Side-chain substitutions in a nanobody designed against a Metabacillus DUF5082 protein

A glycine set within a helix leaves a gap among the surface side chains of the target, a DUF5082 domain-containing protein from Metabacillus. The helical site around it includes hydrophobic residues, a lysine and a run of acidic and amide groups. All structures and binding effects described here come from computation, and none has been measured.

Target sequence: MFGESLSGLYEKIHKKEQELLDLKTAGAKLLSLYEDFSSNESLCMEPSLSANTFQGMNANGFERHREYEIFQAYRELKDEQLVQGISMVEYYINKTEDEIEELKNQIAALEAEEKAKND

Starting nanobody sequence: EVQLVESGGGLVQPGGSLRLSCAASGFSFYLLTMSWVRQAPGKGLEWVSYINGIGIDKNYADSVKGRFTISRDNSKNTLYLQMNSLRAEDTASYYCARGGRDNEKAKVWGQGTLVTVSS

This is the structural model for those sequences.
């Protein structure tokens, strides 16, 4: 397998830097969505959604229990799935940064080699 | 470019409290897991606590659980460690770090801030 040309390595690092920017943008969007879900969580607890929430279990308790189960599913989406997505973005940010550093090392080595040939 | 600067260490009596701060710059603090690690004189590194980017997933070493509280302010790019009920064995240099929990090695370390708990 041929090694990369200097111009090819510069193109690869530019592409990886764009990918890193895209990852950071995606992370910011996921954080914004998490905050929106947190704000809407209080709306799911509004009395209009769970009338007589302090009455205990009775005939209205079946409807109140279903509303609470929907709220718990909402919380699971927010606290488990969104948090996991944010964690995956962090993983790929770290991985992409490592790849950029490796490309920079390859560029430095090739530039030093080219300089030695011209000296 | 990437910096972590700890502050807030000092001399305190047993039972006292201190609040450590860690100012972060040069990276996307708000997305990343942060941790506190300490090193007692002549001893190895001991992990103290971590907190994820949104501040929900956090945990503590058993030796400090119930006495120390990790927190973060993403608007100020600052990590905190509130230390209460301090004991002589808490005497150490305290470092903040990027990463440092689970399958991720710490990528960046601060210079540390010394906490001395002594009568």
């Amino acid at each position: 397998m041929f090694g990369e040309s200097l111009s090819g390595l510069y193109e690869k690092i530019h592409k990886k830097e764009q990918e890193l920017l895209d990852l950071k943008t995606a992370g910011a969007k996921l954080l914004s969505l998490y905050e929106d879900f947190s704000s809407n969580e209080s709306l799911c607890m509004e009395p209009s959604l769970s009338a007589n929430t302090f009455q205990g279990m009775n005939a209205n308790g079946f409807e109140r229990h279903r509303e609470y189960e929907i709220f718990q599913a909402y919380r699971e989406l927010k606290d488990e799935q969104l948090v996991q997505g944010i964690s995956m973005v962090e993983y790929y940010i770290n991985k992409t940064e490592d790849e950029i550093e490796e490309l920079k090392n390859q560029i430095a080595a090739l530039e030093a080699e080219e300089k030695a040939k011209n000296d | 470019e990437v910096q972590l600067v700890e502050s807030g260490g000092g001399l305190v009596q047993p039972g006292g409290s201190l609040r450590l701060s860690c100012a972060a710059s040069g990276f996307s603090f708000y997305l990343l897991t942060m941790s506190w690690v300490r090193q007692a004189p002549g001893k190895g590194l001991e992990w103290v606590s971590y907190i994820n980017g949104i501040g929900i997933d956090k945990n503590y070493a058993d030796s400090v659980k119930g006495r120390f509280t990790i927190s973060r302010d993403n608007s100020k790019n600052t990590l905190y460690l509130q230390m209460n009920s301090l004991r002589a064995e808490d005497t150490a240099s305290y470092y903040c770090a990027r990463g440092g929990r689970d399958n991720e090695k710490a990528k960046v370390w601060g210079q540390g801030t010394l906490v001395t708990v002594s009568s």

Numbering is sequential along each chain, not by an antibody scheme. Target residues are always identified as such, which matters because both chains have an L31. Initially, CDR1 lies against target G27, A28, L31 and E90, CDR2 against target L31 and Y34, and CDR3 against target N94, E97 and D98. Each mutant is made from, and compared with, the best design so far, called the incumbent.

K107S shortens a CDR3 lysine that rests against target N94 and forms a salt bridge with target D98. Predicted binding is greatly weakened relative to the incumbent. The mutant cannot be placed reliably on the target, perhaps because serine has neither the reach nor the charge to pair with the aspartate.

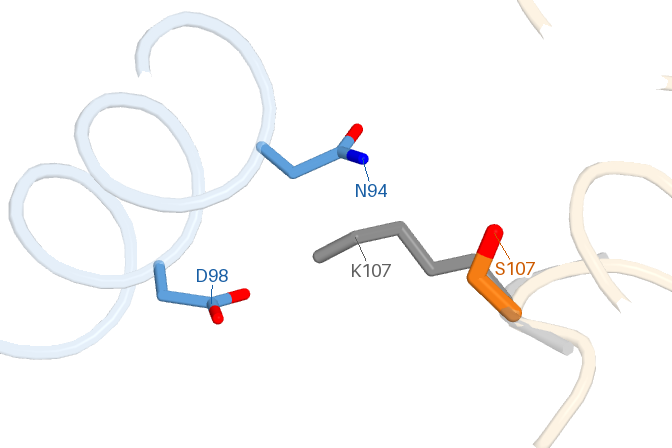
K107S overlaid on the earlier pose, with the old side chain gray, the new one orange, and target N94 and D98 blue. Each close-up shows one of several predicted models, with close polar atoms joined by dashes; the text counts only contacts that most of the models share.

L31N puts an amide in place of the CDR1 leucine lying over target G27. This mutant looks like a far worse binder in the prediction. No dependable pose emerges; the gap at the glycine probably suits a nonpolar group better than one that must shed water to enter.

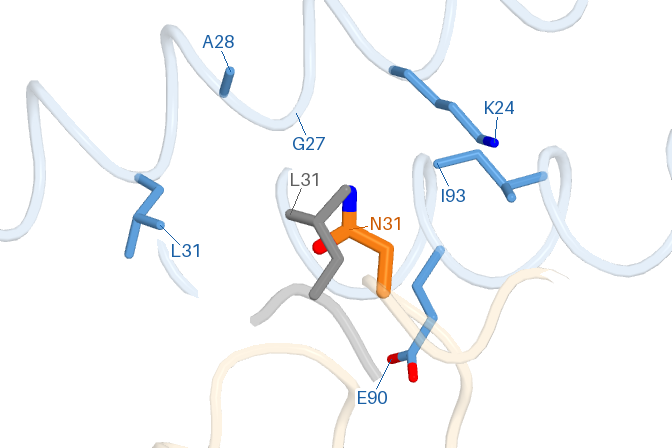
L31N with target K24, G27, A28, L31, E90 and I93.

Y30G removes a CDR1 ring that leans on target A28 and L31. The computed call is better, and Y30G is carried forward. G30 only grazes target L31, so its contacts do not explain the gain. Less bulk or a freer backbone may let the loop settle more comfortably.

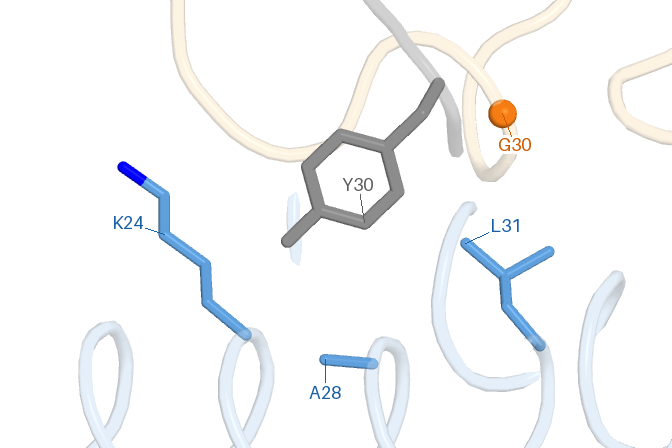
Y30G beside target K24, A28 and L31.

K107Q replaces the lysine that pairs with target D98 and lies against target N94, now also hydrogen bonding to that asparagine's backbone. The prediction is a probable impairment, and a large one. No reliable pose is found. Glutamine is longer than serine and can donate hydrogen bonds, which points to charge as the missing property.

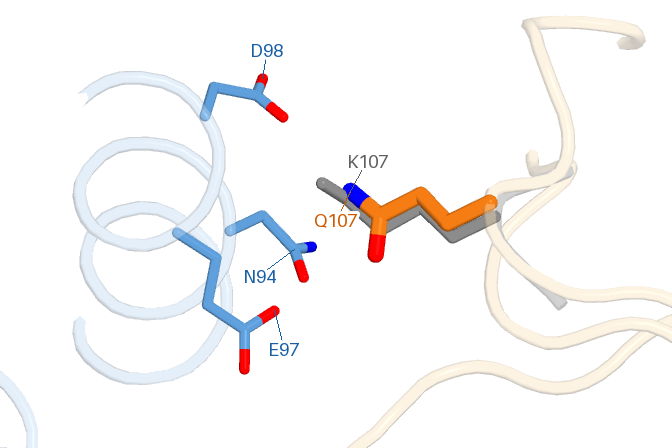
K107Q near target N94, E97 and D98.

G53P/I56N alters CDR2, where G53 has no lasting contact and I56 just brushes target Y34. In terms of predicted binding, the pair is an improvement and joins the incumbent. P53 sits against target I86 and E90, while N56 skims target V83. Binder L31 gains target K24 and I93, and I54 gains target I86. Proline may add surface and stiffen the loop, but neither substitution is tested alone.

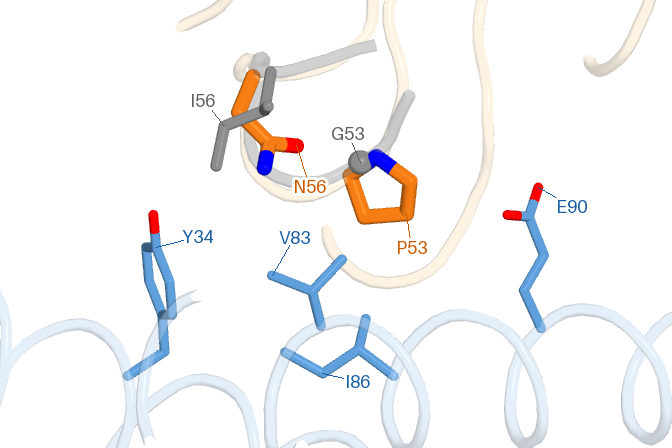
G53P/I56N with target Y34, V83, I86 and E90.

R98E reverses the charge of a CDR3 arginine that hydrogen bonds to target N94 and forms a salt bridge with target E97. Modelled binding is sharply weakened. E98 lies close to target E97, so repulsion probably takes the place of attraction.

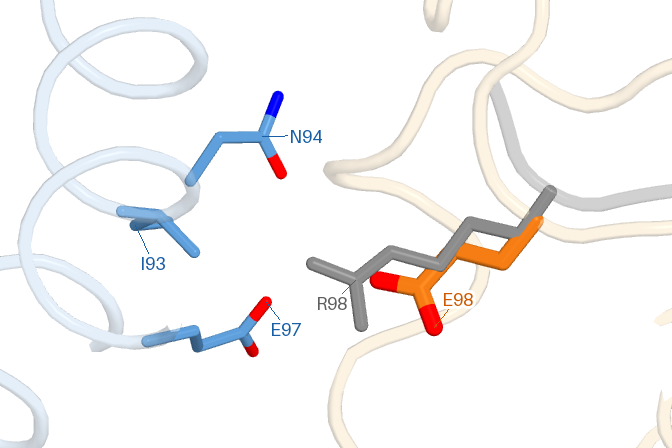
R98E beside target I93, N94 and E97.

L31K/I54L changes the leucine touching target K24, G27, L31 and I93, and the CDR2 isoleucine touching target Y34, V83 and I86. The mutant is predicted to be a much poorer binder than the incumbent. It has no trustworthy pose. A charge in the leucine's largely nonpolar seat is a plausible cause, though the pair does not isolate it.

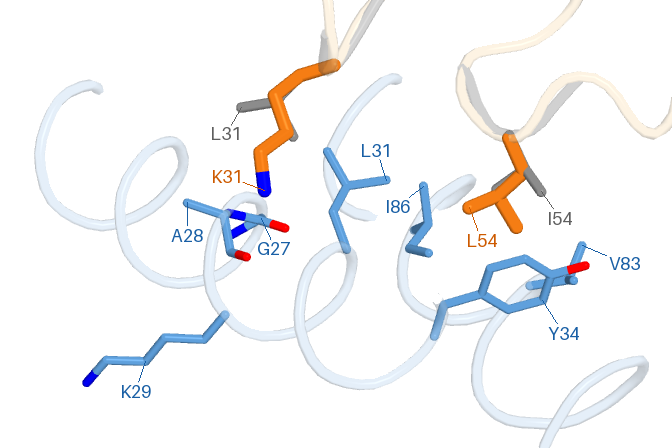
L31K/I54L overlaid on the earlier pose, near target G27, L31, Y34, V83 and I86.

L32F/I54L enlarges a CDR1 leucine in faint contact with target E90, I93 and N94, and reshapes the isoleucine on target Y34, V83 and I86. The computed call is no real difference, and the incumbent stays. L54 keeps the same partners and F32 rests on target E90 and I93, but binder L31 loses target K24 and I93, and P53 loses target E90. Gains and losses may cancel.

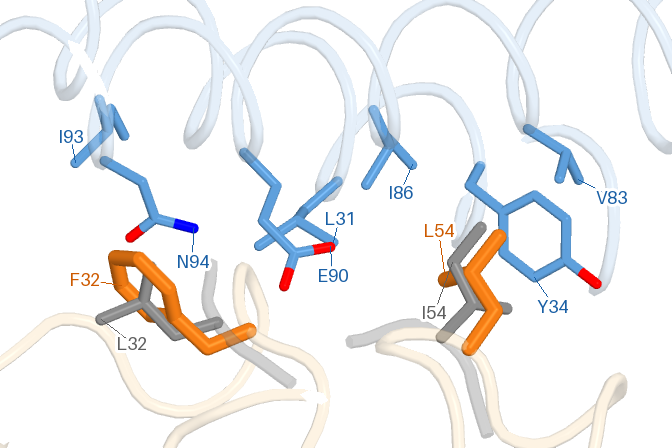
L32F/I54L with target Y34, V83, I86, E90 and I93.

L31S/I54Y shrinks the leucine over target G27 and puts a phenol in place of the isoleucine on target Y34, V83 and I86. Severe impairment of binding is expected. The complex has no well-defined arrangement. Serine may leave the gap unfilled, tyrosine may crowd its patch, or both.

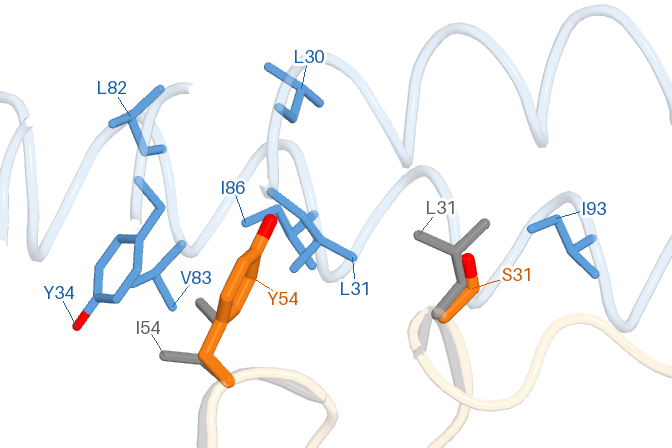
L31S/I54Y overlaid on the earlier pose, near target L31, Y34, V83, I86 and I93.

S28D/N103I changes a CDR1 serine lying against target K24 and a CDR3 asparagine with no persistent partner. For predicted binding this is a step forward, and both substitutions are kept. D28 retains the contact and adds a salt bridge to target K24, I103 makes no consistent contact, and K107 loses its hydrogen bond to the backbone of target N94. The new charge pair is the likelier explanation, although an effect of N103I cannot be excluded.

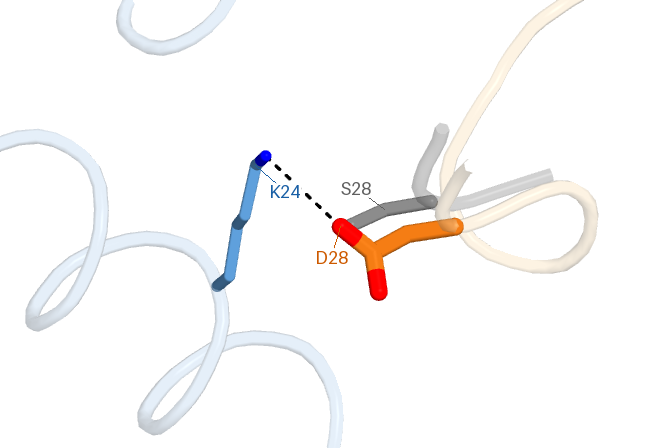
S28D beside target K24.

T33Y/I54R replaces a CDR1 threonine that hydrogen bonds to target E90 through both backbone and side chain, along with the isoleucine on target Y34, V83 and I86. Computed binding is much weaker than the incumbent's. No credible pose results. Tyrosine probably cannot reproduce threonine's short-range bond, and arginine brings charge to a hydrophobic patch; either could be responsible.

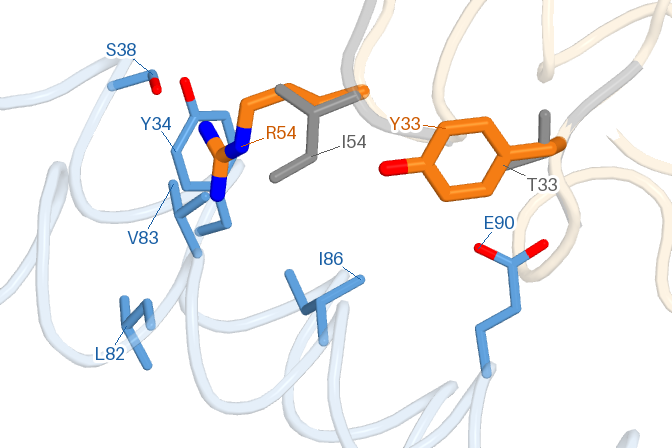
T33Y/I54R overlaid on the earlier pose, near target Y34, V83, I86 and E90.

L32Y/P53L changes the leucine that skims target E90, I93 and N94 and the proline resting on target E90. As modelled, the mutant looks like a far worse binder. Y32 lies against target I93 and E97 and hydrogen bonds to the latter, L53 meets target I86 and E90, and K107 gains a salt bridge to target E101. However, D28 no longer presses on target K24, I54 leaves target I86, and R98 loses its bond to target N94. The larger side chains may unseat their neighbors.

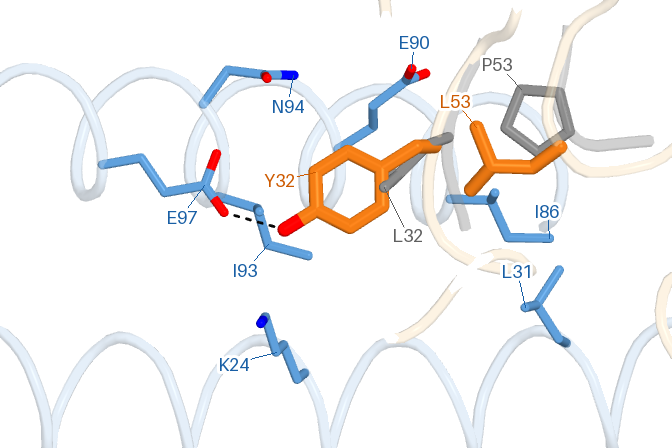
L32Y/P53L with target K24, I86, E90, I93, N94 and E97.

P53L alone replaces the proline on target E90. The predicted call is worse. L53 contacts target I86 instead, while I54 loses that residue and binder L31 loses target L31. Leucine may compete with I54 for space, and it lacks proline's backbone restraint.

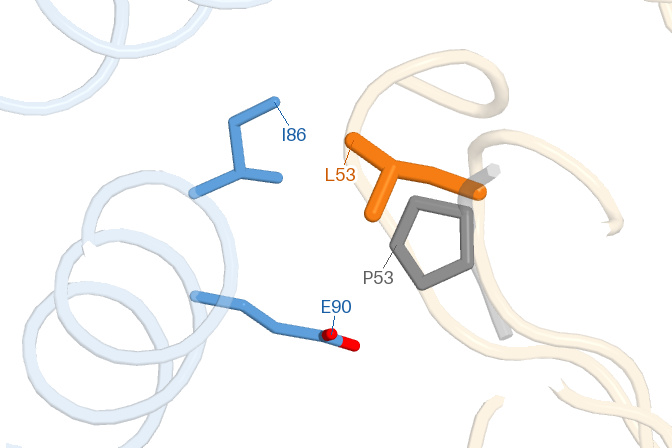
P53L beside target I86 and E90.

L31K alone puts a charge in place of the leucine now touching target K24, G27 and L31. A large impairment is predicted. The mutant has no reliable placement, plausibly because lysine is costly to bury, especially near target K24. This substitution could by itself account for the L31K/I54L result.

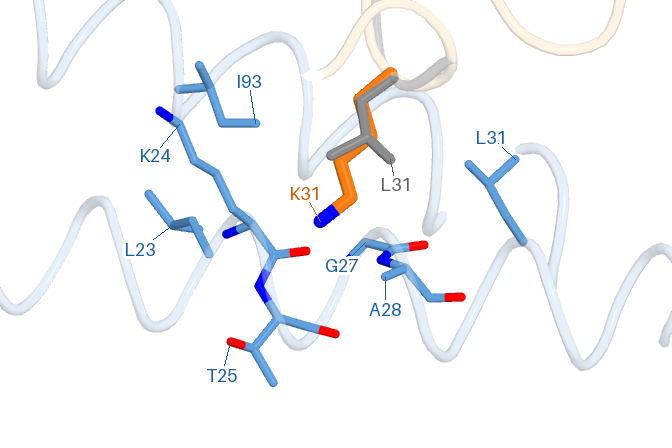
L31K overlaid on the earlier pose, near target K24, G27, A28, L31 and I93.

L31I/R98K makes conservative changes to the leucine over target G27 and the arginine engaging target N94 and E97. In terms of computed binding, it is a long step backward. I31 keeps the leucine's partners and adds target I93. K98 keeps the salt bridge but not the bond to target N94, from which K107 also withdraws. These modest shifts do not readily explain so large a drop; exact side-chain shape may matter at either position.

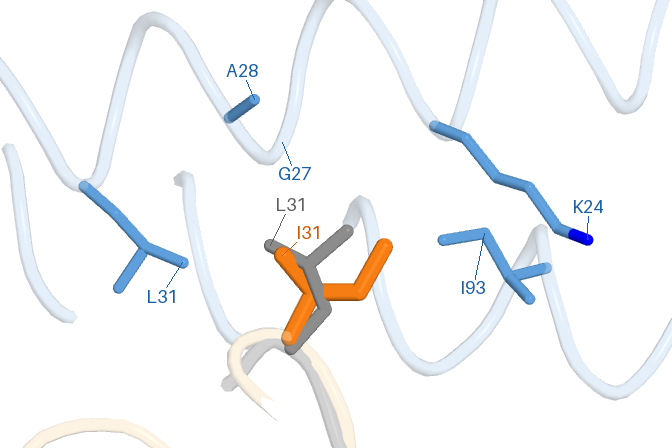
L31I with target K24, G27, A28, L31 and I93.

T33E puts an acid in place of the threonine bonded to target E90. Predicted binding is weakened relative to the incumbent. E33 keeps the backbone hydrogen bond and lies against target E90, but the side-chain bond is gone and the adjacent carboxylates probably repel.

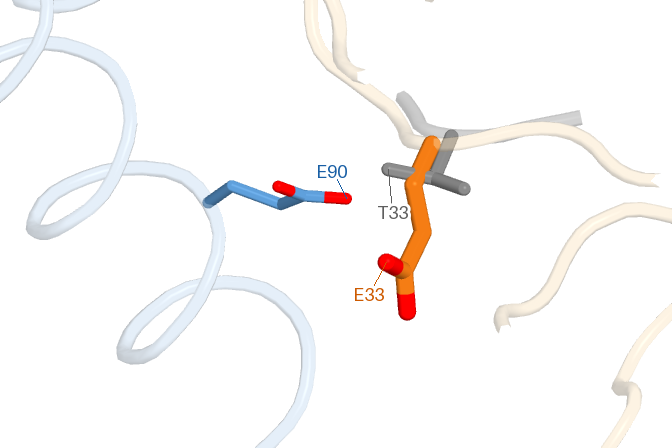
T33E beside target E90.

L31W/L32K replaces the leucine on target K24, G27 and L31 and its neighbor, which grazes target E90, I93 and N94. The prediction makes this a much worse binder. W31 spreads across target G27, L31, I86, V89, E90 and I93. K32 bonds to target N94 and pairs with target E97, while R98 loses both and I54 loses target V83. Lysine seems to displace the arginine, and tryptophan may be too large despite its broad contact.

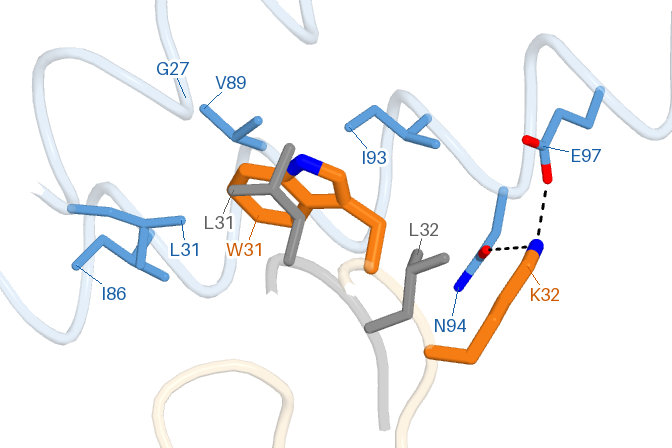
L31W/L32K with target G27, L31, I86, V89, I93, N94 and E97.

D28G/L32V removes the aspartate paired with target K24 and shortens the leucine near target E90, I93 and N94. The computed verdict is worse. G28 has no stable partner, and V32 only brushes target E90. Loss of the salt bridge is a likely reason, consistent with S28D/N103I, though valine may contribute.

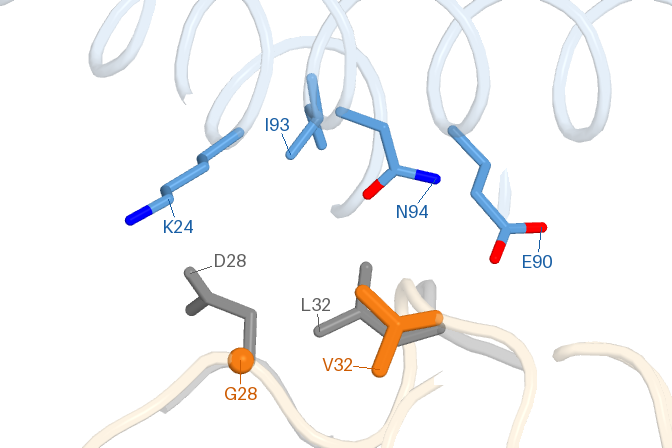
D28G/L32V with target K24, E90, I93 and N94.

G30E/L32Y enlarges two lightly engaged residues, the glycine by target L31 and the leucine by target E90, I93 and N94. The prediction is a probable wash, so the incumbent is retained. E30 rests on target L31, and Y32 again meets target I93 and hydrogen bonds to target E97. R98 and K107 both lose target N94, which may offset those gains. The same losses accompany L31I/R98K, so they may not be the whole reason for its decline.

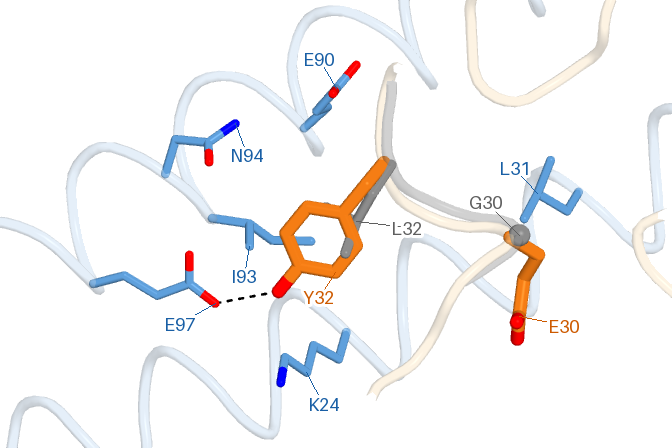
G30E/L32Y with target L31, E90, I93, N94 and E97.

The best design overall carries S28D/Y30G/G53P/I56N/N103I. It is predicted to bind far better than the start, with moderate confidence in the modelled interface.

Final sequence: EVQLVESGGGLVQPGGSLRLSCAASGFDFGLLTMSWVRQAPGKGLEWVSYINPIGNDKNYADSVKGRFTISRDNSKNTLYLQMNSLRAEDTASYYCARGGRDIEKAKVWGQGTLVTVSS

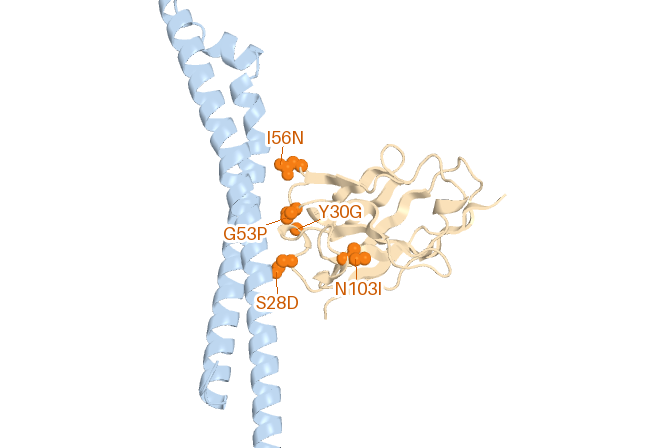
The final complex, with the target pale blue, the binder pale orange, and side chains that differ from the start as orange spheres.

The predictions favor a binder with moderately sized nonpolar side chains flanked by complementary charges. Leucine at 31 covers target G27, isoleucine at 54 meets target Y34, V83 and I86, and proline is preferred to leucine at 53. Threonine at 33 offers a small, neutral hydrogen-bond donor to target E90. R98 and K107 supply positive charge for target E97 and D98, while an acid at 28 appears to suit target K24. Position 30 does better with glycine than tyrosine, and paired substitutions suggest tolerance for an aromatic ring at 32 or leucine at 54.

The predictions disfavor polar or charged residues at 31, acids facing target E90 or E97, and loss of the charge at 107. They also argue against larger side chains that gain contacts of their own while displacing established ones.